The target was the S1 motif domain of the Arabidopsis thaliana rRNA biogenesis protein RRP5: GQCVIGYVYKVDKEWVWLAVSRNVTARIFILDTSCKAHELEEFERRFPIGKAVSGYVLTYNKEKKTLRLVQR

The starting binder was an antibody Fv: VH: EVQLVQSGAEVKKPGSSVKVSCKASGGIFNDYDISWVRQAPGQGLEWMGVIVPRFGLINYAQKFQGRVTITADESTSTAYMELSSLRSEDTAVYYCARSKLRSYGAWYFQYWGQGTLVTVSS VL: NFMLTQPHSVSESPGKTVTISCTRSSGRIEAYYVQWYQQRPGSAPTTVIYDDDKRASGVPDRFSGSIDSSSNSASLTISGLKTEDEADYYCQSDDSDVEADVFGGGTKLTVL

Predicted structure:
Amino acid sequence: GQCVIGYVYKVDKEWVWLAVSRNVTARIFILDTSCKAHELEEFERRFPIGKAVSGYVLTYNKEKKTLRLVQR
Amino acid sequence: EVQLVQSGAEVKKPGSSVKVSCKASGGIFNDYDISWVRQAPGQGLEWMGVIVPRFGLINYAQKFQGRVTITADESTSTAYMELSSLRSEDTAVYYCARSKLRSYGAWYFQYWGQGTLVTVSS
Amino acid sequence: NFMLTQPHSVSESPGKTVTISCTRSSGRIEAYYVQWYQQRPGSAPTTVIYDDDKRASGVPDRFSGSIDSSSNSASLTISGLKTEDEADYYCQSDDSDVEADVFGGGTKLTVL
């Protein structure tokens, strides 16, 4: 449950990647974003590099220092 | 047009370190990442790591973790790669490469430096 | 970690078609973008294909890329082979789970 804010630095076919701090990253699976299914073709416009994005912590991988977030 | 010019060839002894520079011109420095890729004589390409200056992100290939340091200086538009504890198998051509940051699609190696030969011999 | 496996060498006659394969050892090939680079002796690599099937600027139409999910592989196809196509070719993909880029071992193309 915590709410975390990060900045988009990479978007791949299935994940939005966020820079949270120097040593901590986060990612959101594309279907766990606020995007609706019919908006997936516009995904690039919804998550431009540098956009501030927030989500709720689902899991944390301590070894990789990577949060998995959800927006739904 | 982005151009990448690397520092000159170096000859090093085992156990020492080397620092290779990569000066970028053209484009906005922080709109791109910088990767380092090496190629031993007669061998294939091997990715070493990347720095993304805009976000302060650095990631190294596991093989080089602990021996490689990648840095960037926006004021001079120059990236650096330092490899320590050199061994003869580190003899290779070292390339810097840049990709424009994209919100969708791959960050592929769009622009390449000319390569820097580092020879490690006793 | 994963590996990208390419044939060590391929050869074909001018005017013919060659296909260079690139097989991913783990993870789904279609979940990540695949790039292809050309390297002539003594030169830095240059991009041929990015984002699976898009040609880089200046690359002729006879170069194409494709993905085959059933064999977990990508392919670079060069039709109408010319002697200037003789070079080493590398596939490349990433694994965003470990935030690393991986190159295939490279394929030497000989045009006989």

The site combined a largely nonpolar patch (target Tyr9, Ala19, Ile49 and Gly50), facing the heavy chain, with target Trp17 and several charged residues (Lys13, Glu14, Arg27 and Lys64), facing the light chain. All structures, and every judgment of whether binding rose, fell or held, came from computation rather than measurement.

Binder residues are marked heavy or light, and numbering is sequential along each chain. Each variant was built on and compared with the template, the best design up to that point.

## Light Glu30 and Asp97

Aspartate in place of light Glu30, with arginine in place of light Asp97, left computed binding about level, and neither was kept. Light Asp30 preserved the backbone hydrogen bond to target Lys13. Light Arg97 gave up the salt bridge to target Arg27 and lay against target Trp17, which may have offset the loss.

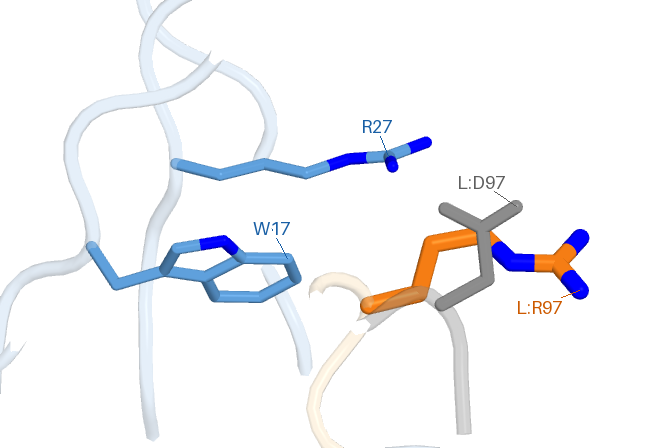
Arginine in place of light Asp97 near target Trp17 and Arg27, with the old side chain gray, the new one orange and target residues blue. Here and below, any dashes link polar atoms that lie close in one sampled model; the discussion ignores those that don't recur across predictions.

## Light Val98

Glutamate in place of light Val98 scored about the same as the template and was not retained. A nonpolar contact with target Lys64 became a salt bridge, but neighbouring light Glu99 lost its hydrogen bond to target Tyr9. The two effects may have cancelled.

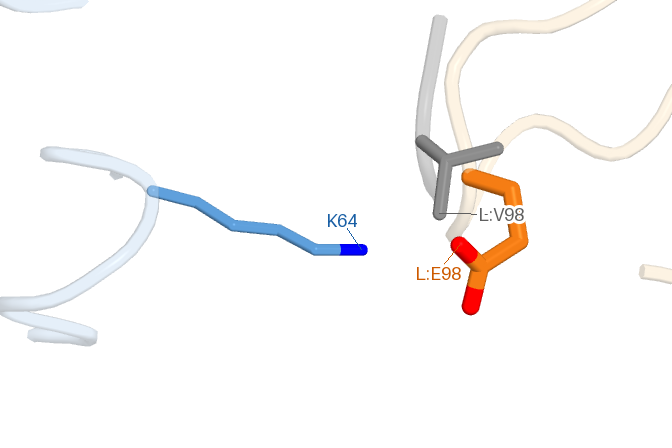
Glutamate in place of light Val98, beside target Lys64.

## Light Ser96

With methionine in place of light Ser96, predicted binding was essentially unchanged, so the template stood. The longer side chain still met target Trp17 and also reached target Lys10. Light Glu99, however, lost its contacts with target Tyr9 and Trp17, suggesting an even trade.

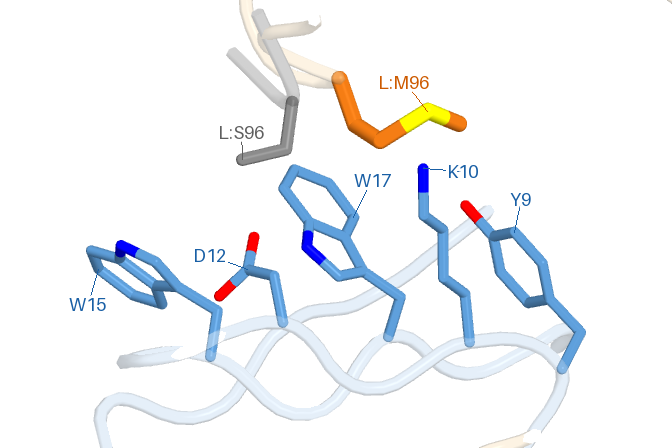
Methionine in place of light Ser96, with target Lys10, Trp17 and nearby residues.

## Heavy Trp107 and light Ala31

Arginine in place of heavy Trp107, with lysine in place of light Ala31, roughly matched the template in silico, and neither was adopted. The tryptophan had rested against target Tyr9 and Lys10, whereas arginine found no lasting partner. Light Lys31 took over the salt bridge to target Glu14 from light Arg28. New packing, of heavy Phe55 on target Tyr7 and heavy Tyr104 on target Leu40, may have compensated for the missing ring.

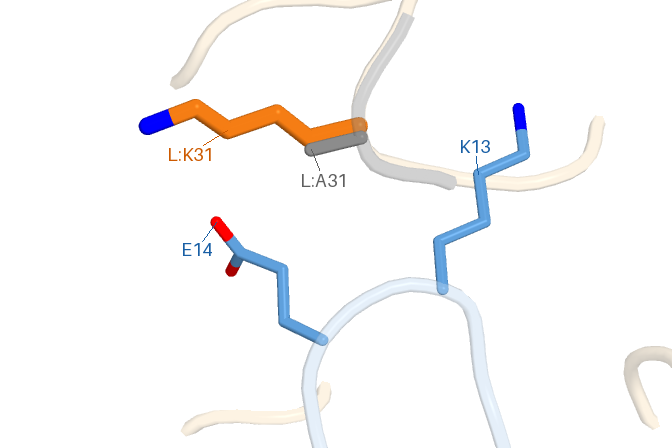
Lysine in place of light Ala31, beside target Lys13 and Glu14.

## Heavy Arg54 and Leu57

Aspartate in place of heavy Arg54, with isoleucine in place of heavy Leu57, was predicted to bind worse and was dropped. The arginine had only grazed target Ile49 and Gly50, while the leucine had covered target Tyr9 and Ala19. The variant could not be placed reliably on the target, and either the charge reversal or the altered branching could have been responsible.

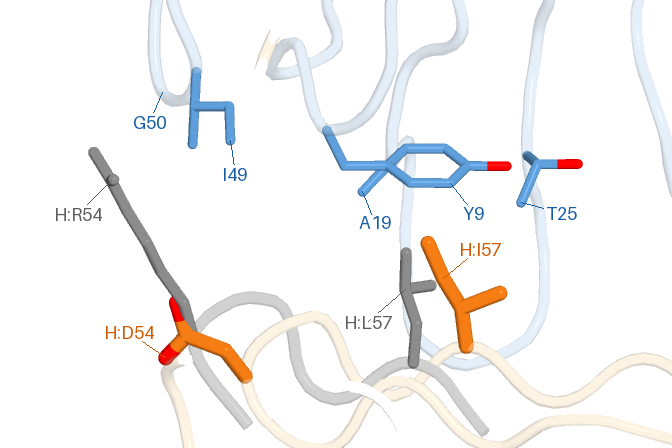
Aspartate in place of heavy Arg54 and isoleucine in place of heavy Leu57, with target Tyr9, Ala19, Ile49 and Gly50.

## Light Ala31

Valine in place of light Ala31 scored below the template and was discarded. Alanine had sat at the fringe of target Lys13 and Glu14, and the variant gave no dependable complex. Branching close to the backbone may have disturbed CDR-L1, where both flanking residues made backbone hydrogen bonds to target Lys13.

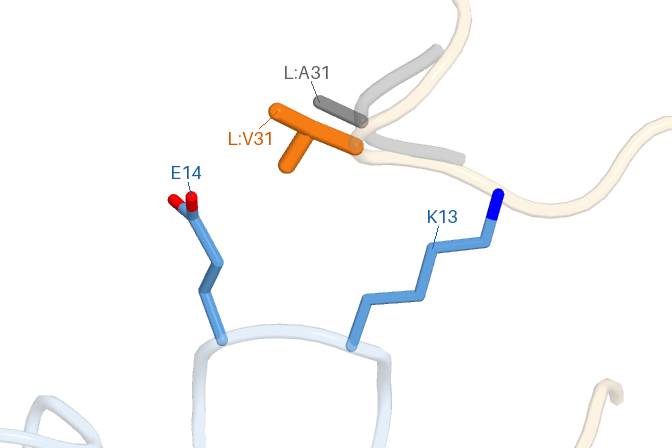
Valine in place of light Ala31, near target Lys13 and Glu14.

## Heavy Leu57

With valine in place of heavy Leu57, computed binding went up, and this variant became the template. Valine stayed against target Tyr9 and exchanged target Ala19 for Thr25. Heavy Phe55 gained target Tyr7, light Tyr33 reached target Asp12, and light Glu99 moved its hydrogen bond from target Tyr9 to Thr66. A shorter nonpolar side chain perhaps let the antibody settle more closely.

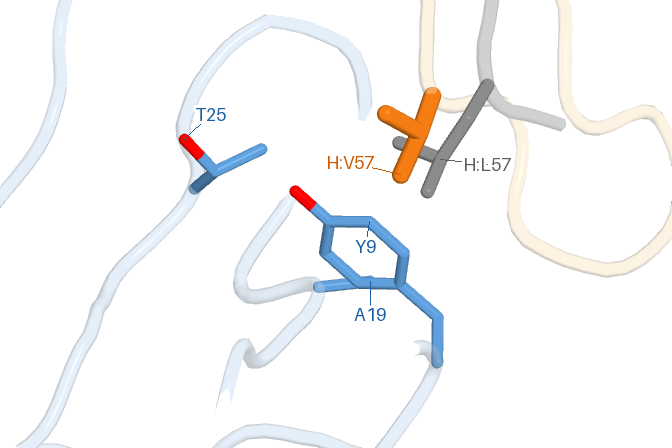
Valine in place of heavy Leu57, with target Tyr9, Ala19 and Thr25.

## Heavy Tyr104 and light Ser96

Glycine in place of heavy Tyr104, with tyrosine in place of light Ser96, outperformed the template in silico, and both were carried forward. Heavy Tyr104 had leaned on target Leu40 and Glu44, whereas glycine only skimmed target Val11 and Glu44. Adjacent heavy Ser103 gained a hydrogen bond to the backbone of target Phe47, and light position 96 kept its backbone bond to target Arg27. Glycine may have let CDR-H3 approach more closely, although neither edit was tested alone.

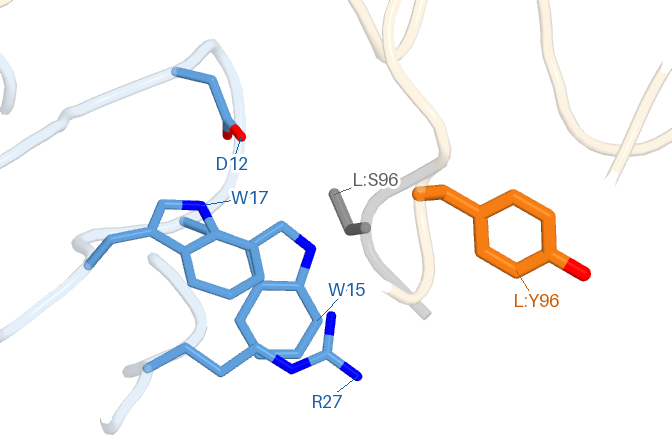
Tyrosine in place of light Ser96, with target Asp12, Trp15, Trp17 and Arg27.

## Heavy Phe55 and Arg102

With valine in place of heavy Phe55 and histidine in place of heavy Arg102, predicted binding was far weaker, and the pair was rejected. No reliable complex emerged. The phenylalanine had spanned target Tyr7, Tyr9, Ala19, Ile49 and Gly50, while the arginine had hardly reached target Ile49. Losing the broad ring seemed the likelier cause, but the edits were not separated.

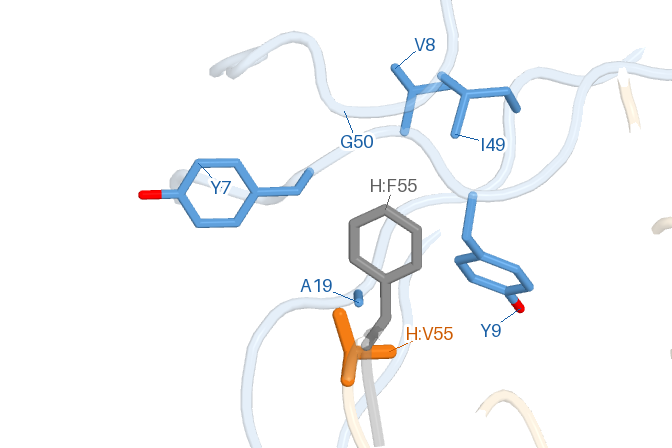
Valine in place of heavy Phe55, overlaid on the template's pose near target Tyr7, Tyr9, Ala19 and Ile49.

## Light Tyr96 and Val98

Serine in place of light Tyr96, with glutamate in place of light Val98, scored above the template and replaced it. The restored serine kept the backbone hydrogen bond to target Arg27. Light Glu98 made a backbone hydrogen bond to target Lys64, which valine had scarcely contacted. An acid suits a neighbouring lysine, yet this edit alone had been neutral earlier, so the gain may have depended on the serine or the intervening edits.

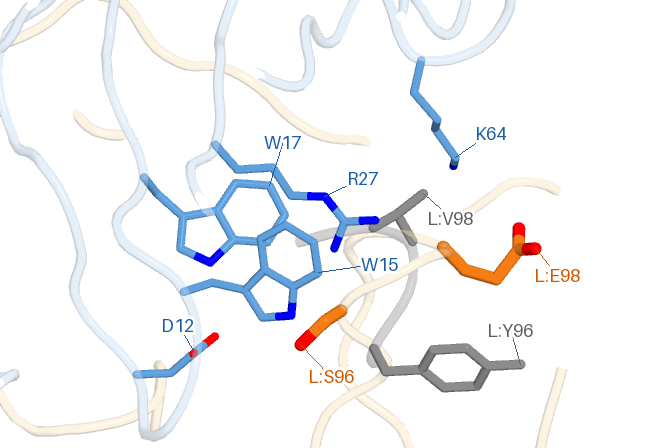
Serine in place of light Tyr96 and glutamate in place of light Val98, with target Trp17, Arg27 and Lys64.

## Light Tyr32

Serine in place of light Tyr32 made predicted binding stronger and joined the template. The backbone hydrogen bond to target Lys13 survived without the ring. Elsewhere, heavy Ser103 gained packing against target Ile49, and light Asp94 lost a salt bridge to target Lys10. These contacts did not clearly explain the gain.

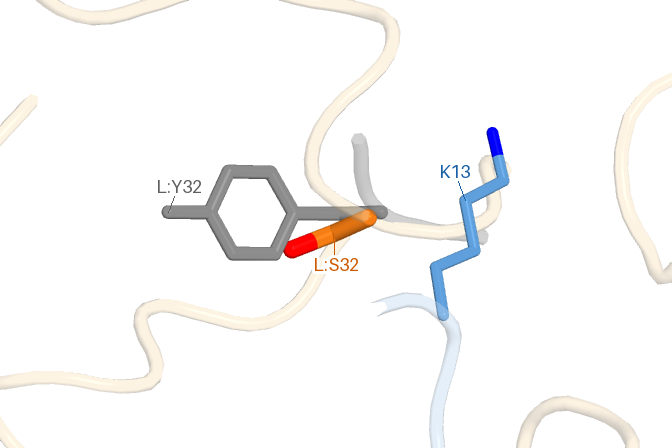
Serine in place of light Tyr32, beside target Lys13.

## Heavy Gly104 and light Ser32

Tyrosine in place of heavy Gly104, with aspartate in place of light Ser32, sent computed binding sharply down, and neither was kept. Glycine had lain near target Val11 and Glu44, and serine had made a backbone bond to target Lys13; the variant's contacts could not be established. Tyrosine had been accommodated in the starting design, so it may have fitted the edited interface less well, or the added charge may have unsettled CDR-L1.

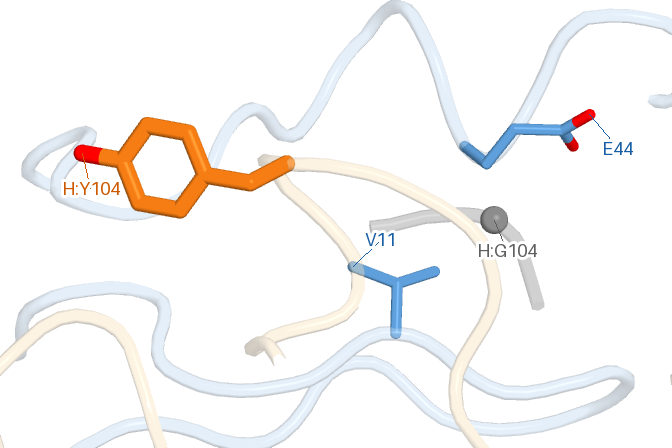
Tyrosine in place of heavy Gly104, overlaid on the template's pose beside target Val11 and Glu44.

## Light Ala31 and Ser96

Serine in place of light Ala31, with histidine in place of light Ser96, was predicted to bind about as well as the template, which stayed. Light Ser31 remained peripheral. Histidine kept the backbone bond to target Arg27, hydrogen-bonded to target Asp12 and Trp15, and nestled against both and target Trp17. Light Asp94 also regained its salt bridge to target Lys10. Why the added contacts brought no benefit was unclear.

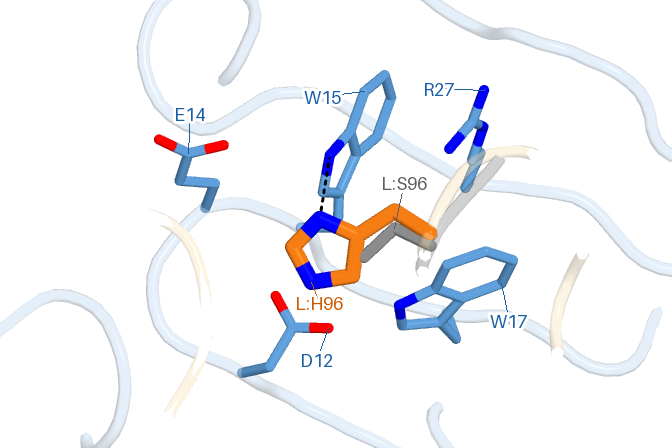
Histidine in place of light Ser96, with target Asp12, Trp15, Trp17 and Arg27.

## Heavy Gly104 and light Arg28

Leucine in place of heavy Gly104, with lysine in place of light Arg28, underperformed by a wide margin in silico and was set aside. There was no trustworthy structure to inspect. Leucine may have crowded target Val11 and Glu44, or lysine may have failed to reproduce the arginine's salt bridge to target Glu14.

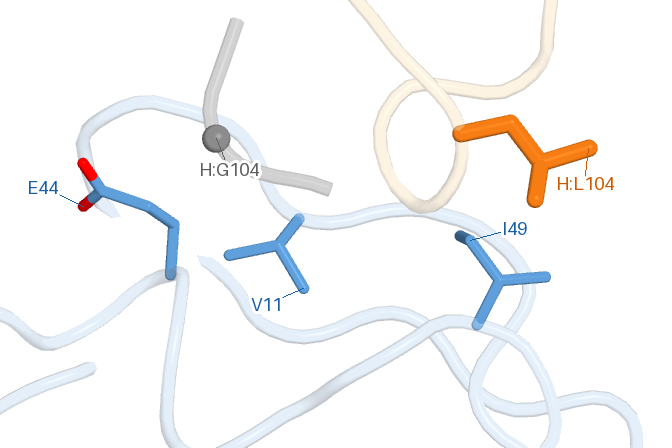
Leucine in place of heavy Gly104, overlaid on the template's pose near target Val11, Glu44 and Ile49.

## Light Ala31 revisited

Tyrosine in place of light Ala31 scored level with the template and was not taken forward. The ring lay against target Glu14, which alanine had only brushed, but light Arg28 lost its salt bridge to that residue. The position thus appeared to accept bulk, with one contact replacing another.

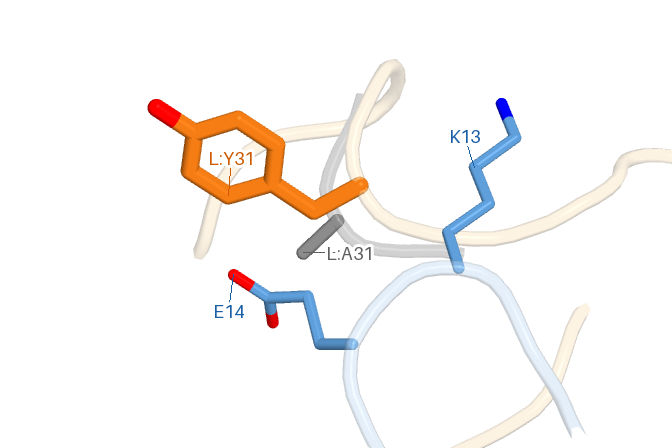
Tyrosine in place of light Ala31, beside target Lys13 and Glu14.

## Heavy Ser103

With arginine in place of heavy Ser103, computed binding held about steady, and serine was retained. Serine had fitted against target Val11, Pro48 and Ile49 and hydrogen-bonded to the backbone of target Glu44. Arginine instead lay against target Arg45, bringing like charges together. The contacts did not explain why this was tolerated.

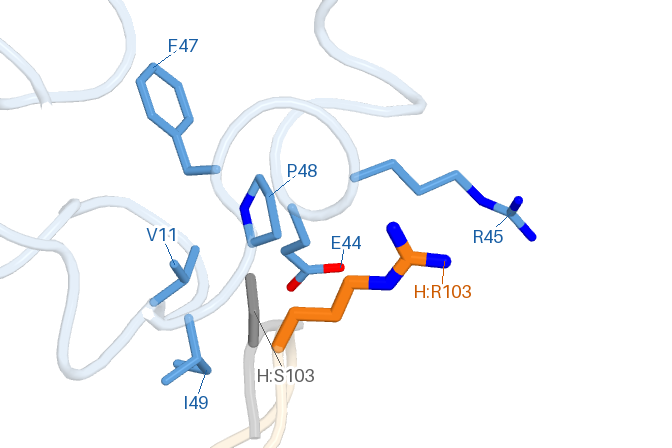
Arginine in place of heavy Ser103, with target Val11, Glu44, Arg45, Pro48 and Ile49.

## Heavy Phe55 and Val57

Isoleucine in place of heavy Phe55, with tryptophan in place of heavy Val57, scored far below the template and was rejected. Both original residues had pressed on target Tyr9, and the variant had no well-defined placement. Isoleucine may have covered too little of the nonpolar patch, or tryptophan may have been too large beside target Thr25.

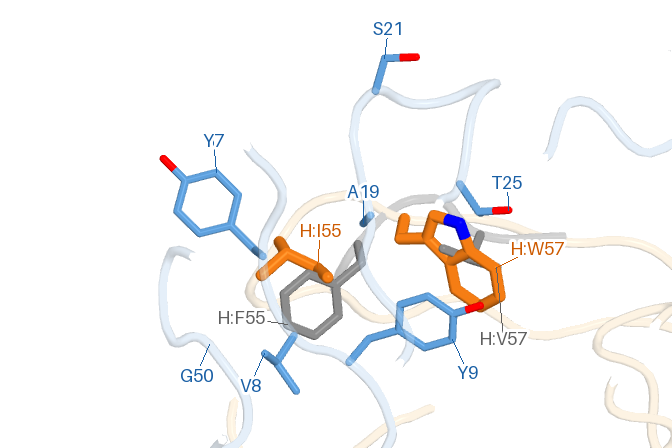
Isoleucine in place of heavy Phe55 and tryptophan in place of heavy Val57, with target Tyr7, Tyr9, Ala19 and Thr25.

## The best design and what the target favored

The best design carried heavy Val57 and Gly104 with light Ser32 and Glu98, and was predicted to bind far better than the start: VH: EVQLVQSGAEVKKPGSSVKVSCKASGGIFNDYDISWVRQAPGQGLEWMGVIVPRFGVINYAQKFQGRVTITADESTSTAYMELSSLRSEDTAVYYCARSKLRSGGAWYFQYWGQGTLVTVSS VL: NFMLTQPHSVSESPGKTVTISCTRSSGRIEASYVQWYQQRPGSAPTTVIYDDDKRASGVPDRFSGSIDSSSNSASLTISGLKTEDEADYYCQSDDSDEEADVFGGGTKLTVL

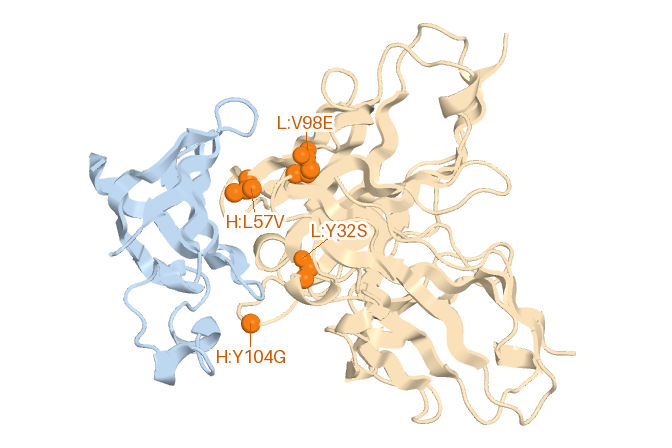
The final complex, with the target pale blue, the binder pale orange and side chains differing from the start as orange spheres.

On the heavy chain, the predictions favored an aromatic ring at 55 and a small nonpolar residue at 57, over the patch around target Tyr9. The best design also had glycine at heavy 104, beside a Ser103 that reached the target backbone. Heavy Ser103 and Trp107 both made contacts but appeared replaceable.

On the light chain, the favored design matched the target's charges: light Arg28 with target Glu14, light Asp52 with target Lys13, light Asp97 with target Arg27, and light Glu98 with target Lys64, though not every salt bridge was essential. Light 30, 32 and 96 made backbone hydrogen bonds, with serine preferred to tyrosine at 32 and sufficient at 96.

The predictions argued against valine at light 31. On the evidence of paired edits only, they also cautioned against removing the ring at heavy 55, putting tryptophan at heavy 57, or adding bulk at heavy 104.